# A nanobody against the hydrophobic strands of a sugar fermentation stimulation protein

A phenylalanine within reach of all three nanobody CDRs marks the binding site on this target, a sugar/maltose fermentation stimulation protein homolog from Gammaproteobacteria. It sits among largely hydrophobic strands bordered by polar loops.

Target: MKYGQENSRVDILLQDSDRADCYIEVKSVTLLDEGNTGQGYFPDAKTTRGQKHLRELTEMVQSGHRAVLFFAVLHSGIEKVSAAHHIDAKYSQLLEQARQAGVEVICYKAAFSDNEMALTSALDFIQK

Starting nanobody: EVQLVESGGGLVQAGGSLRLSCVASGITLGFILAAWYRQPPGNERDWVATILADLLFYVDSVKGRFTVSRDNAKNTLYLQMNSLEPEDTATYYCWDYFGNIWGQGTLVTVSS

The two are predicted to dock like this:
Amino acid sequence: MKYGQENSRVDILLQDSDRADCYIEVKSVTLLDEGNTGQGYFPDAKTTRGQKHLRELTEMVQSGHRAVLFFAVLHSGIEKVSAAHHIDAKYSQLLEQARQAGVEVICYKAAFSDNEMALTSALDFIQK
Amino acid sequence: EVQLVESGGGLVQAGGSLRLSCVASGITLGFILAAWYRQPPGNERDWVATILADLLFYVDSVKGRFTVSRDNAKNTLYLQMNSLEPEDTATYYCWDYFGNIWGQGTLVTVSS
Repeated sequence: MKYGQENSRVDILLQDSDRADCYIEVKSVTLLDEGNTGQGYFPDAKTTRGQKHLRELTEMVQSGHRAVLFFAVLHSGIEKVSAAHHIDAKYSQLLEQARQAGVEVICYKAAFSDNEMALTSALDFIQK
Repeated sequence: EVQLVESGGGLVQAGGSLRLSCVASGITLGFILAAWYRQPPGNERDWVATILADLLFYVDSVKGRFTVSRDNAKNTLYLQMNSLEPEDTATYYCWDYFGNIWGQGTLVTVSS
């Protein structure tokens, strides 16, 4: 059966023969809070698949591997990112647990133009 | 029309160095999440190095010898390969996640 790179559960698996693997999951962030505060949220709807990915990333870290959750921020108005506990409280809880276990969470804003997608700035992930 | 083109491969003696380039054309990629892979003769394609934003990842066999970098002004991803060993002989490919595109490969041969 054909799956993405090497693992159907995550976007990218960086595999080494010495068993020190790194798992990378990429999520797009587009939901800006209506209060015009620069506050972005993920997810924009309840996501059972996203919850499963968080448990998998946590298990990888607990097994001695490295895991990264990368938020690609695709909305120009977003200046900081949090889990949307008001939309998916379980995702928010699982993300907090993943971070505490050692899953690295990285946020970057991407520039929008015709035939270009480039990083512009690192953004903070804010635990709520 | 959108493509990645690797260059800089060739024949080099063990202990030598090469710098590979991967130039994007038809689009500006930024190489936000990009990687180098290599395919030794008669073998499968293996992961070598990844750049994700400001983070760098390397397979253990190349740590301290290989360095990945980017130059966005030139729309180019680089792989600096130092202290080359015969086991580094392979066709090297670059890949960009967001562009979902591979280069054609450049052959590196390290002789003893």

Numbering is sequential along each chain and follows no antibody scheme. That phenylalanine, target F70, initially meets binder I32, L52 and F98. All structures here are computed, and every effect on binding is judged from a model's assessment of the interface rather than measured. Each mutant makes a single swap in the working design, the best nanobody so far, and replaces it only by ranking higher.

## CDR2 and the strands beneath it

V59A shortens a CDR2 valine that rests against target D16. Predicted binding is essentially unchanged, and the swap is not adopted. Alanine still reaches D16, so the extra methyl groups of valine appear to add little.

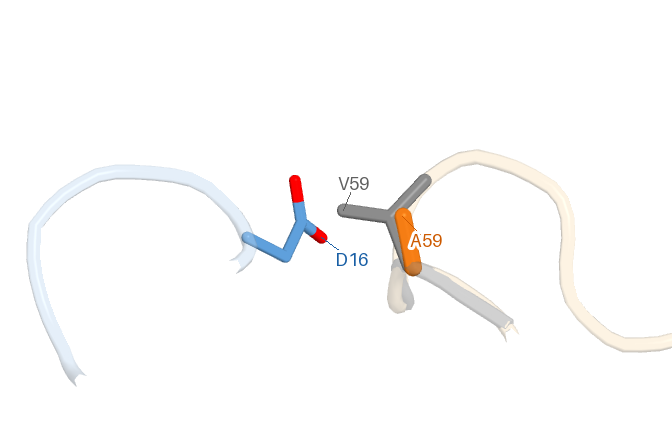
Binder swap V59A beside target D16, with the old side chain in gray, the new one in orange and the target in blue. Each close-up shows one of several predicted models, with close polar atoms joined by dashes; only those that persist from model to model count as bonds in the text.

L52E puts a carboxylate in place of a leucine lying against target I24 and F70. The mutant ranks far lower. The model cannot place it reliably, probably because burying a charge among these nonpolar side chains means shedding water without compensation.

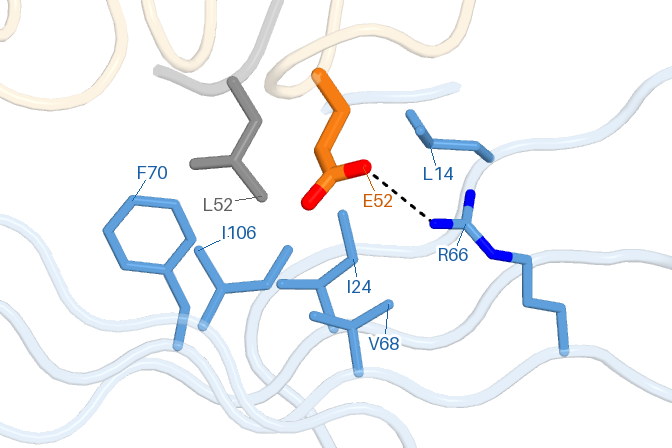
L52E among target I24, V68, F70 and I106.

D54H replaces an aspartate that hydrogen-bonds to target Y108. The two versions rank about level, so aspartate stays. Histidine keeps the hydrogen bond and also leans on the tyrosine, suggesting that a negative charge is not required here.

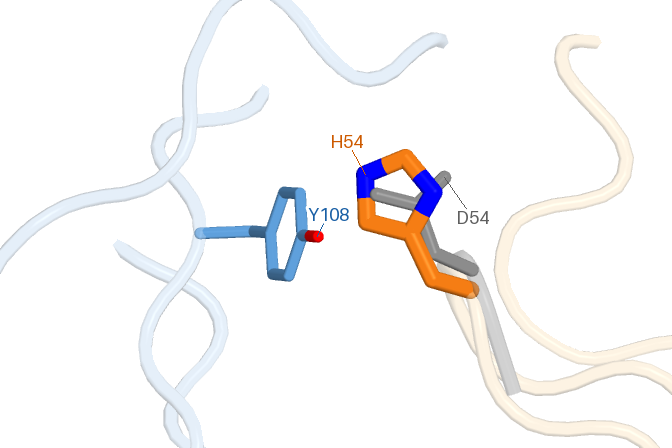
D54H next to target Y108.

F57G removes a ring that contacts target L14, C22 and R66. Predicted binding is sharply reduced. Glycine only grazes target L14 and Q15, and the nanobody shifts, separating binder D54 and L55 from target Y108 and I106. New hydrogen bonds to the backbone of target Y3 and Q15 apparently cannot replace the ring's packing.

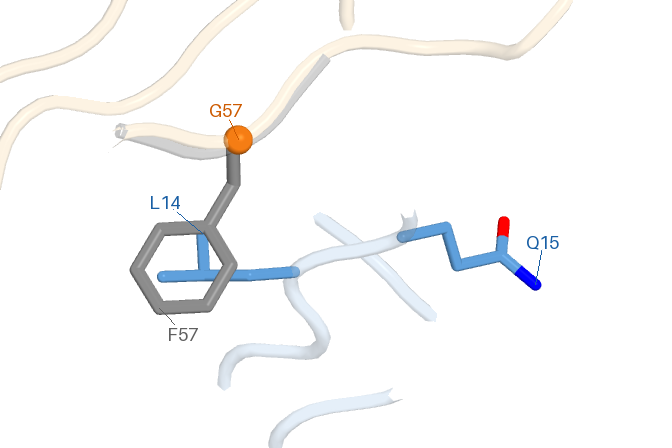
F57G near target L14 and Q15, with the old binder superimposed on the new pose.

## CDR1 and CDR2 around the rim of the site

L29S places a small polar residue in CDR1, where leucine only brushes target M117. This mutant underperforms in silico and is set aside. Binder S29 forms a backbone hydrogen bond with M117, but the one between binder T28 and target N115 disappears, which may be an unfavorable trade.

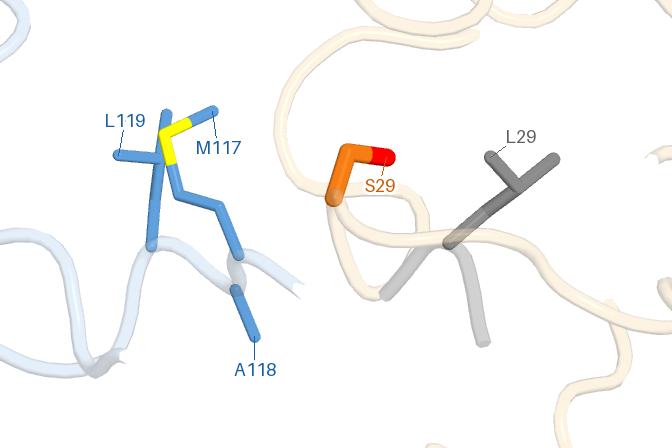
L29S alongside target M117, A118 and L119.

F57W enlarges the CDR2 ring that sits on target L14, C22 and R66. The result is a poorer predicted binder. Tryptophan keeps C22 and R66 but exchanges L14 for target I24 and V68, and the shifted nanobody loses the contacts of its V59 and D60 with target D16. The space seems better matched to phenylalanine.

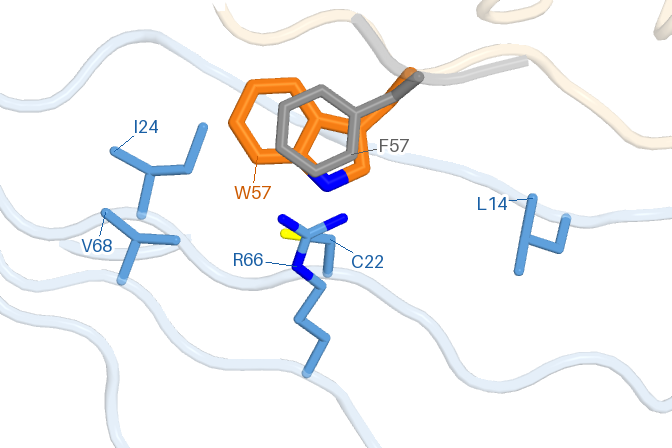
F57W with target L14, C22, I24, R66 and V68.

A53M lengthens a CDR2 alanine that touches target Y108. Predicted binding drops steeply, and no dependable pose emerges. The likely cause is a lack of room for methionine where the loop approaches the target's strands.

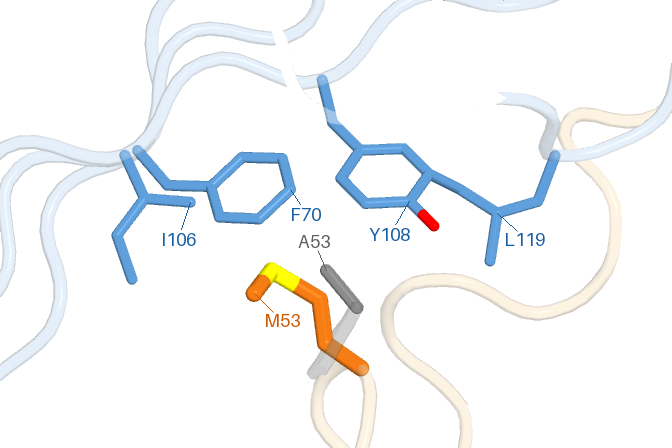
A53M near target F70, I106, Y108 and L119.

D54P substitutes proline for the aspartate hydrogen-bonded to target Y108. The mutant ranks far below the working design, and its placement is uncertain. Since histidine is tolerated, the problem is plausibly specific to proline, which constrains the loop backbone and has no side-chain group for hydrogen bonding.

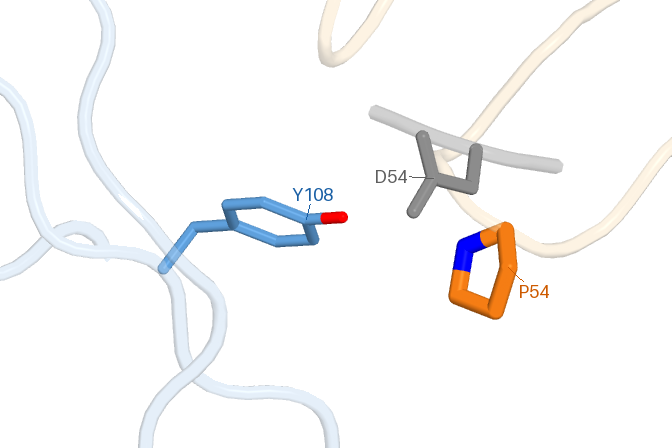
D54P beside target Y108.

I32F introduces a ring where a CDR1 isoleucine meets target F70, A118 and L119. It underperforms by a wide margin in silico. Phenylalanine retains F70 and L119 and trades A118 for target Y108, while binder D60 gains a salt bridge to target R19. These contacts do not explain so large a drop, though crowding is possible.

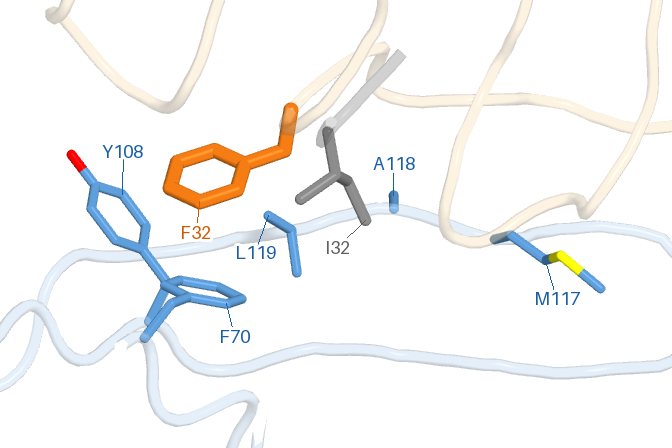
I32F among target F70, Y108, A118 and L119.

L29R puts a long, positively charged side chain in place of the leucine that skims target M117. Predicted binding is greatly reduced. Arginine makes only glancing contact with target N115, E116 and M117, and binder I27 and T28 lose their packing against N115 and E116. It seems to disturb CDR1 without finding a partner of its own.

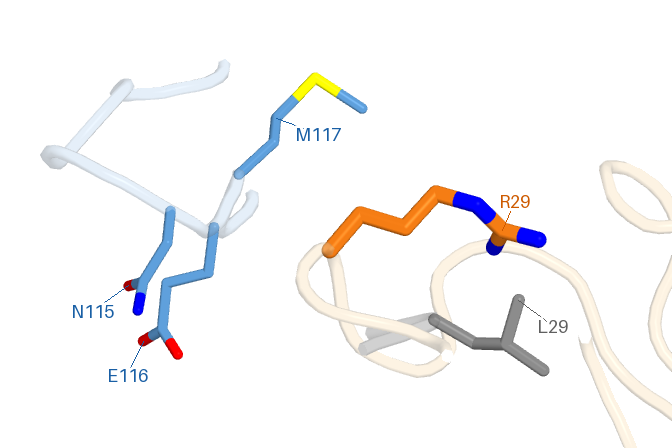
L29R near target N115, E116 and M117, with the old binder superimposed on the new pose.

## The central hydrophobic face and its flanks

T50M exchanges a short, polar CDR2 residue touching target L14 for a longer, nonpolar one. Predicted binding is improved, and this mutant becomes the working design. Methionine spans target I12 and L14, and binder W47 gains a hydrogen bond to the backbone of target Q15. The flexible side chain probably covers hydrophobic surface that threonine cannot reach.

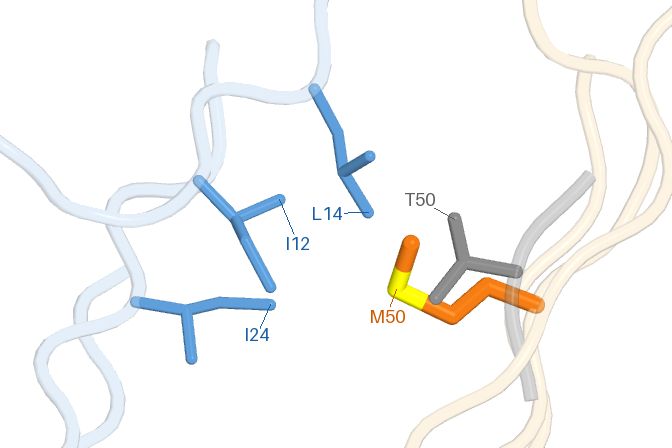
T50M with target I12, L14 and I24.

F98S strips the ring from a CDR3 residue that now contacts target V26, F70, A72 and F112. The mutant is a far poorer predicted binder. In a shifted pose, serine touches target A118 and hydrogen-bonds to the backbone of L119, which seems little return for vacating a hydrophobic pocket.

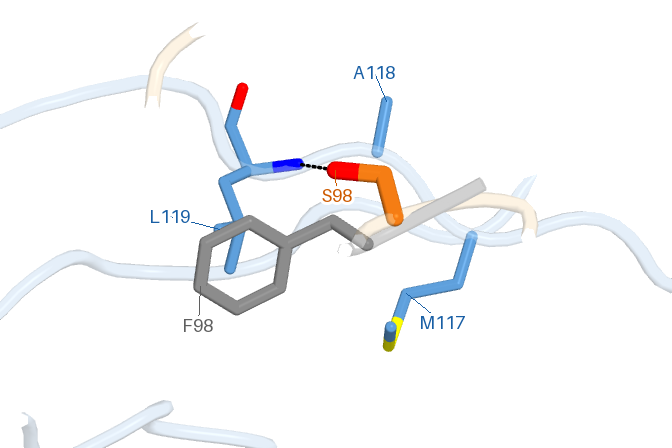
F98S near target M117, A118 and L119, with the old binder superimposed on the new pose.

I27G deletes a CDR1 side chain lying along target N115, E116 and M117. Predicted binding holds about steady, and isoleucine is retained. Glycine scarcely reaches N115, while binder F98 picks up M117. The isoleucine's contacts at this partly polar edge appear dispensable in this pose.

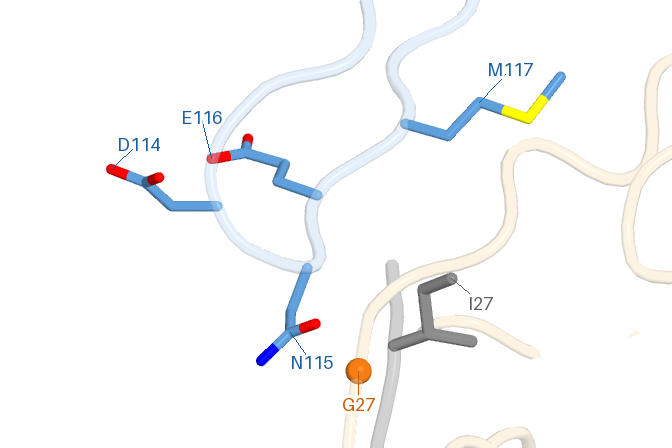
I27G beside target D114, N115, E116 and M117.

F57S sets a small hydroxyl-bearing residue where the CDR2 ring meets target L14, C22 and R66. It ranks much lower. Serine retains only faint contact with L14, and binder M50 loses target I12. Together with the glycine and tryptophan mutants, this points to a need for hydrophobic bulk of a particular size.

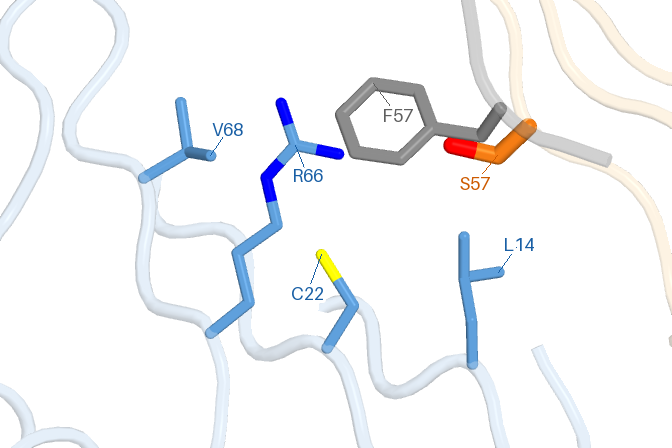
F57S with target L14, C22, R66 and V68.

L52R brings a positive charge to the leucine position facing target I24 and F70. The mutant underperforms severely in silico, and the model settles on no trustworthy arrangement. As glutamate fares similarly, this patch probably disfavors a charge of either sign.

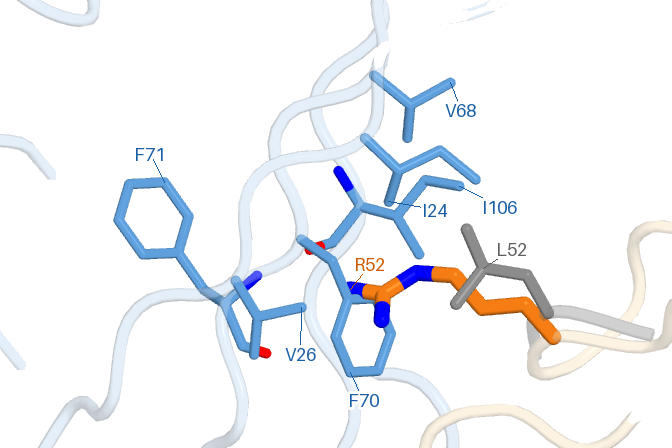
L52R among target I24, V68, F70 and I106, with the mutant superimposed on the earlier design's pose.

L33Y replaces a CDR1 leucine in contact with target I12. Predicted binding falls markedly. Tyrosine lies against target V26 instead, and binder Y97 loses its packing with target D11. The larger, more polar ring may crowd the neighboring CDR3.

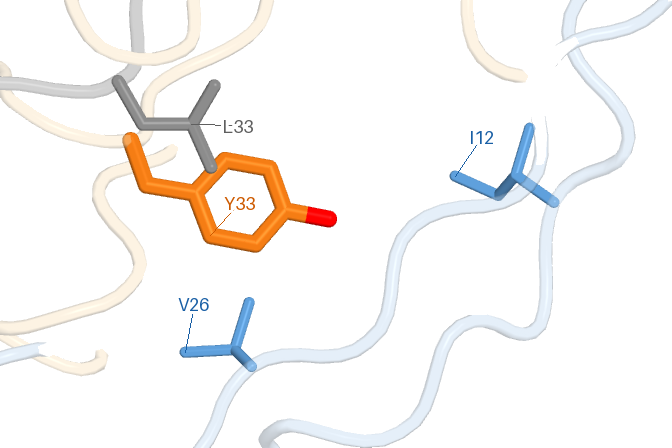
L33Y near target I12 and V26.

F98I substitutes a branched aliphatic side chain for the ring that meets target V26, F70, A72 and F112. The mutant ranks lower. Isoleucine keeps F112 but otherwise turns to target M117 and L119, and binder I32 loses F70. The penalty is smaller than with serine, suggesting that hydrophobicity helps but the ring's reach also matters.

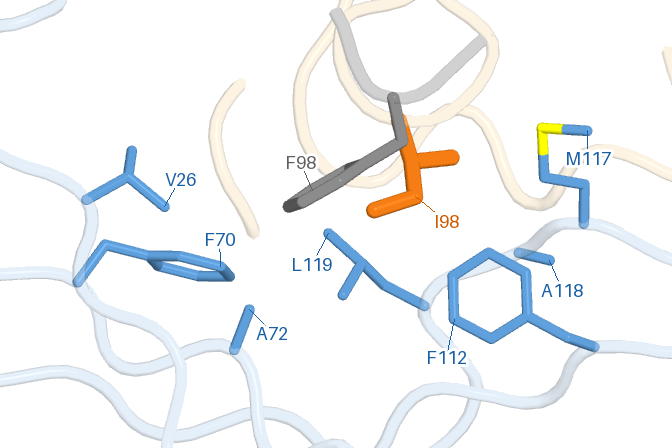
F98I with target V26, F70, A72, F112, M117 and L119.

## CDR1 along the target's E116–L119 strand

L29S is now made alongside binder M50, in a design where the leucine rests against target M117. The mutant outperforms the working design in silico and takes its place. The pose shifts, and serine contacts target L119, pairing with it through a backbone hydrogen bond. Binder G26 and T28 gain hydrogen bonds to the backbone of target M117, while contacts with target N115 are lost.

The gain plausibly comes from CDR1 aligning along this strand in a new register. The same swap ranks lower when the binder has T50, so its effect depends on the background, although the contacts do not reveal how the two positions are coupled.

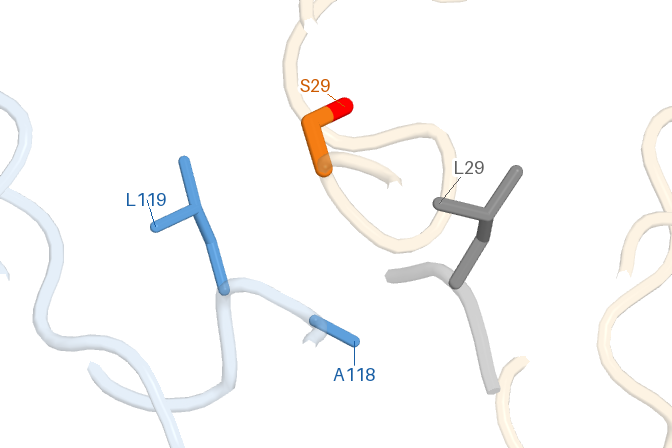
L29S beside target A118 and L119, with the old binder superimposed on the new pose.

I27F enlarges the CDR1 residue that now lies against target E116 and M117. Predicted binding is reduced, and the swap is discarded. The ring reaches target F112 and the nanobody moves, breaking the newly gained hydrogen bonds to the backbone of target M117 and L119. Accommodating the ring probably pulls CDR1 out of register.

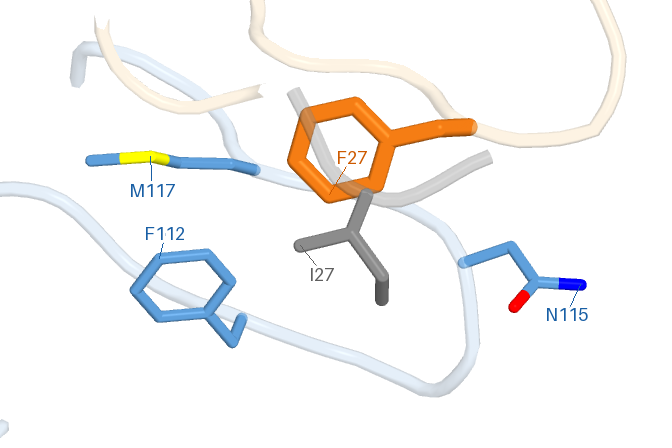
I27F near target F112, N115 and M117, with the old binder superimposed on the new pose.

## The whole interface

The best design carries T50M and L29S. It is a better predicted binder than the starting nanobody, and its interface is modelled with confidence.

Final nanobody: EVQLVESGGGLVQAGGSLRLSCVASGITSGFILAAWYRQPPGNERDWVAMILADLLFYVDSVKGRFTVSRDNAKNTLYLQMNSLEPEDTATYYCWDYFGNIWGQGTLVTVSS

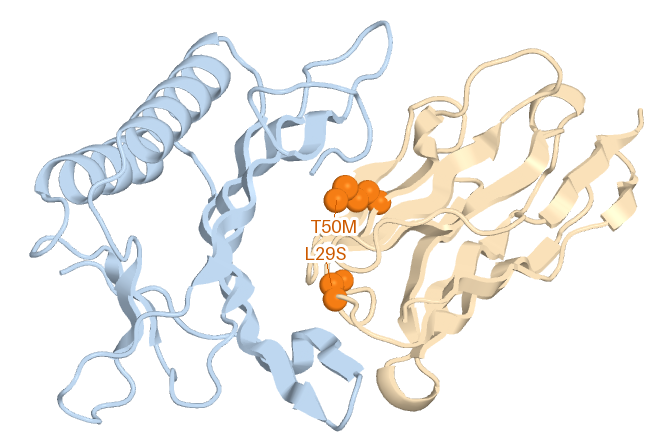
The final complex, with the target in pale blue, the binder in pale orange and the side chains from L29S and T50M as orange spheres.

The predictions favor a binder that covers the target's nonpolar strands with closely sized hydrophobic side chains. In CDR2, that means methionine at 50 over target I12, L14 and I24, leucine at 52 against target I24, V68 and F70, and phenylalanine at 57 against target L14, C22 and R66. Binder position 53 does better small, positions 32 and 33 do better aliphatic than aromatic, and position 98 does better with phenylalanine than with isoleucine or serine.

At the edge of the site, the predictions favor backbone pairing between CDR1 and target M117 and L119, with serine at binder position 29 helping only when M50 is present. Binder V59A, D54H and I27G are about neutral in the designs where they are tried. The swaps to avoid in the binder are a charge at 52, arginine at 29, proline at 54, added bulk at 27, 32, 33, 53 or 57, and loss of the ring at 57 or 98.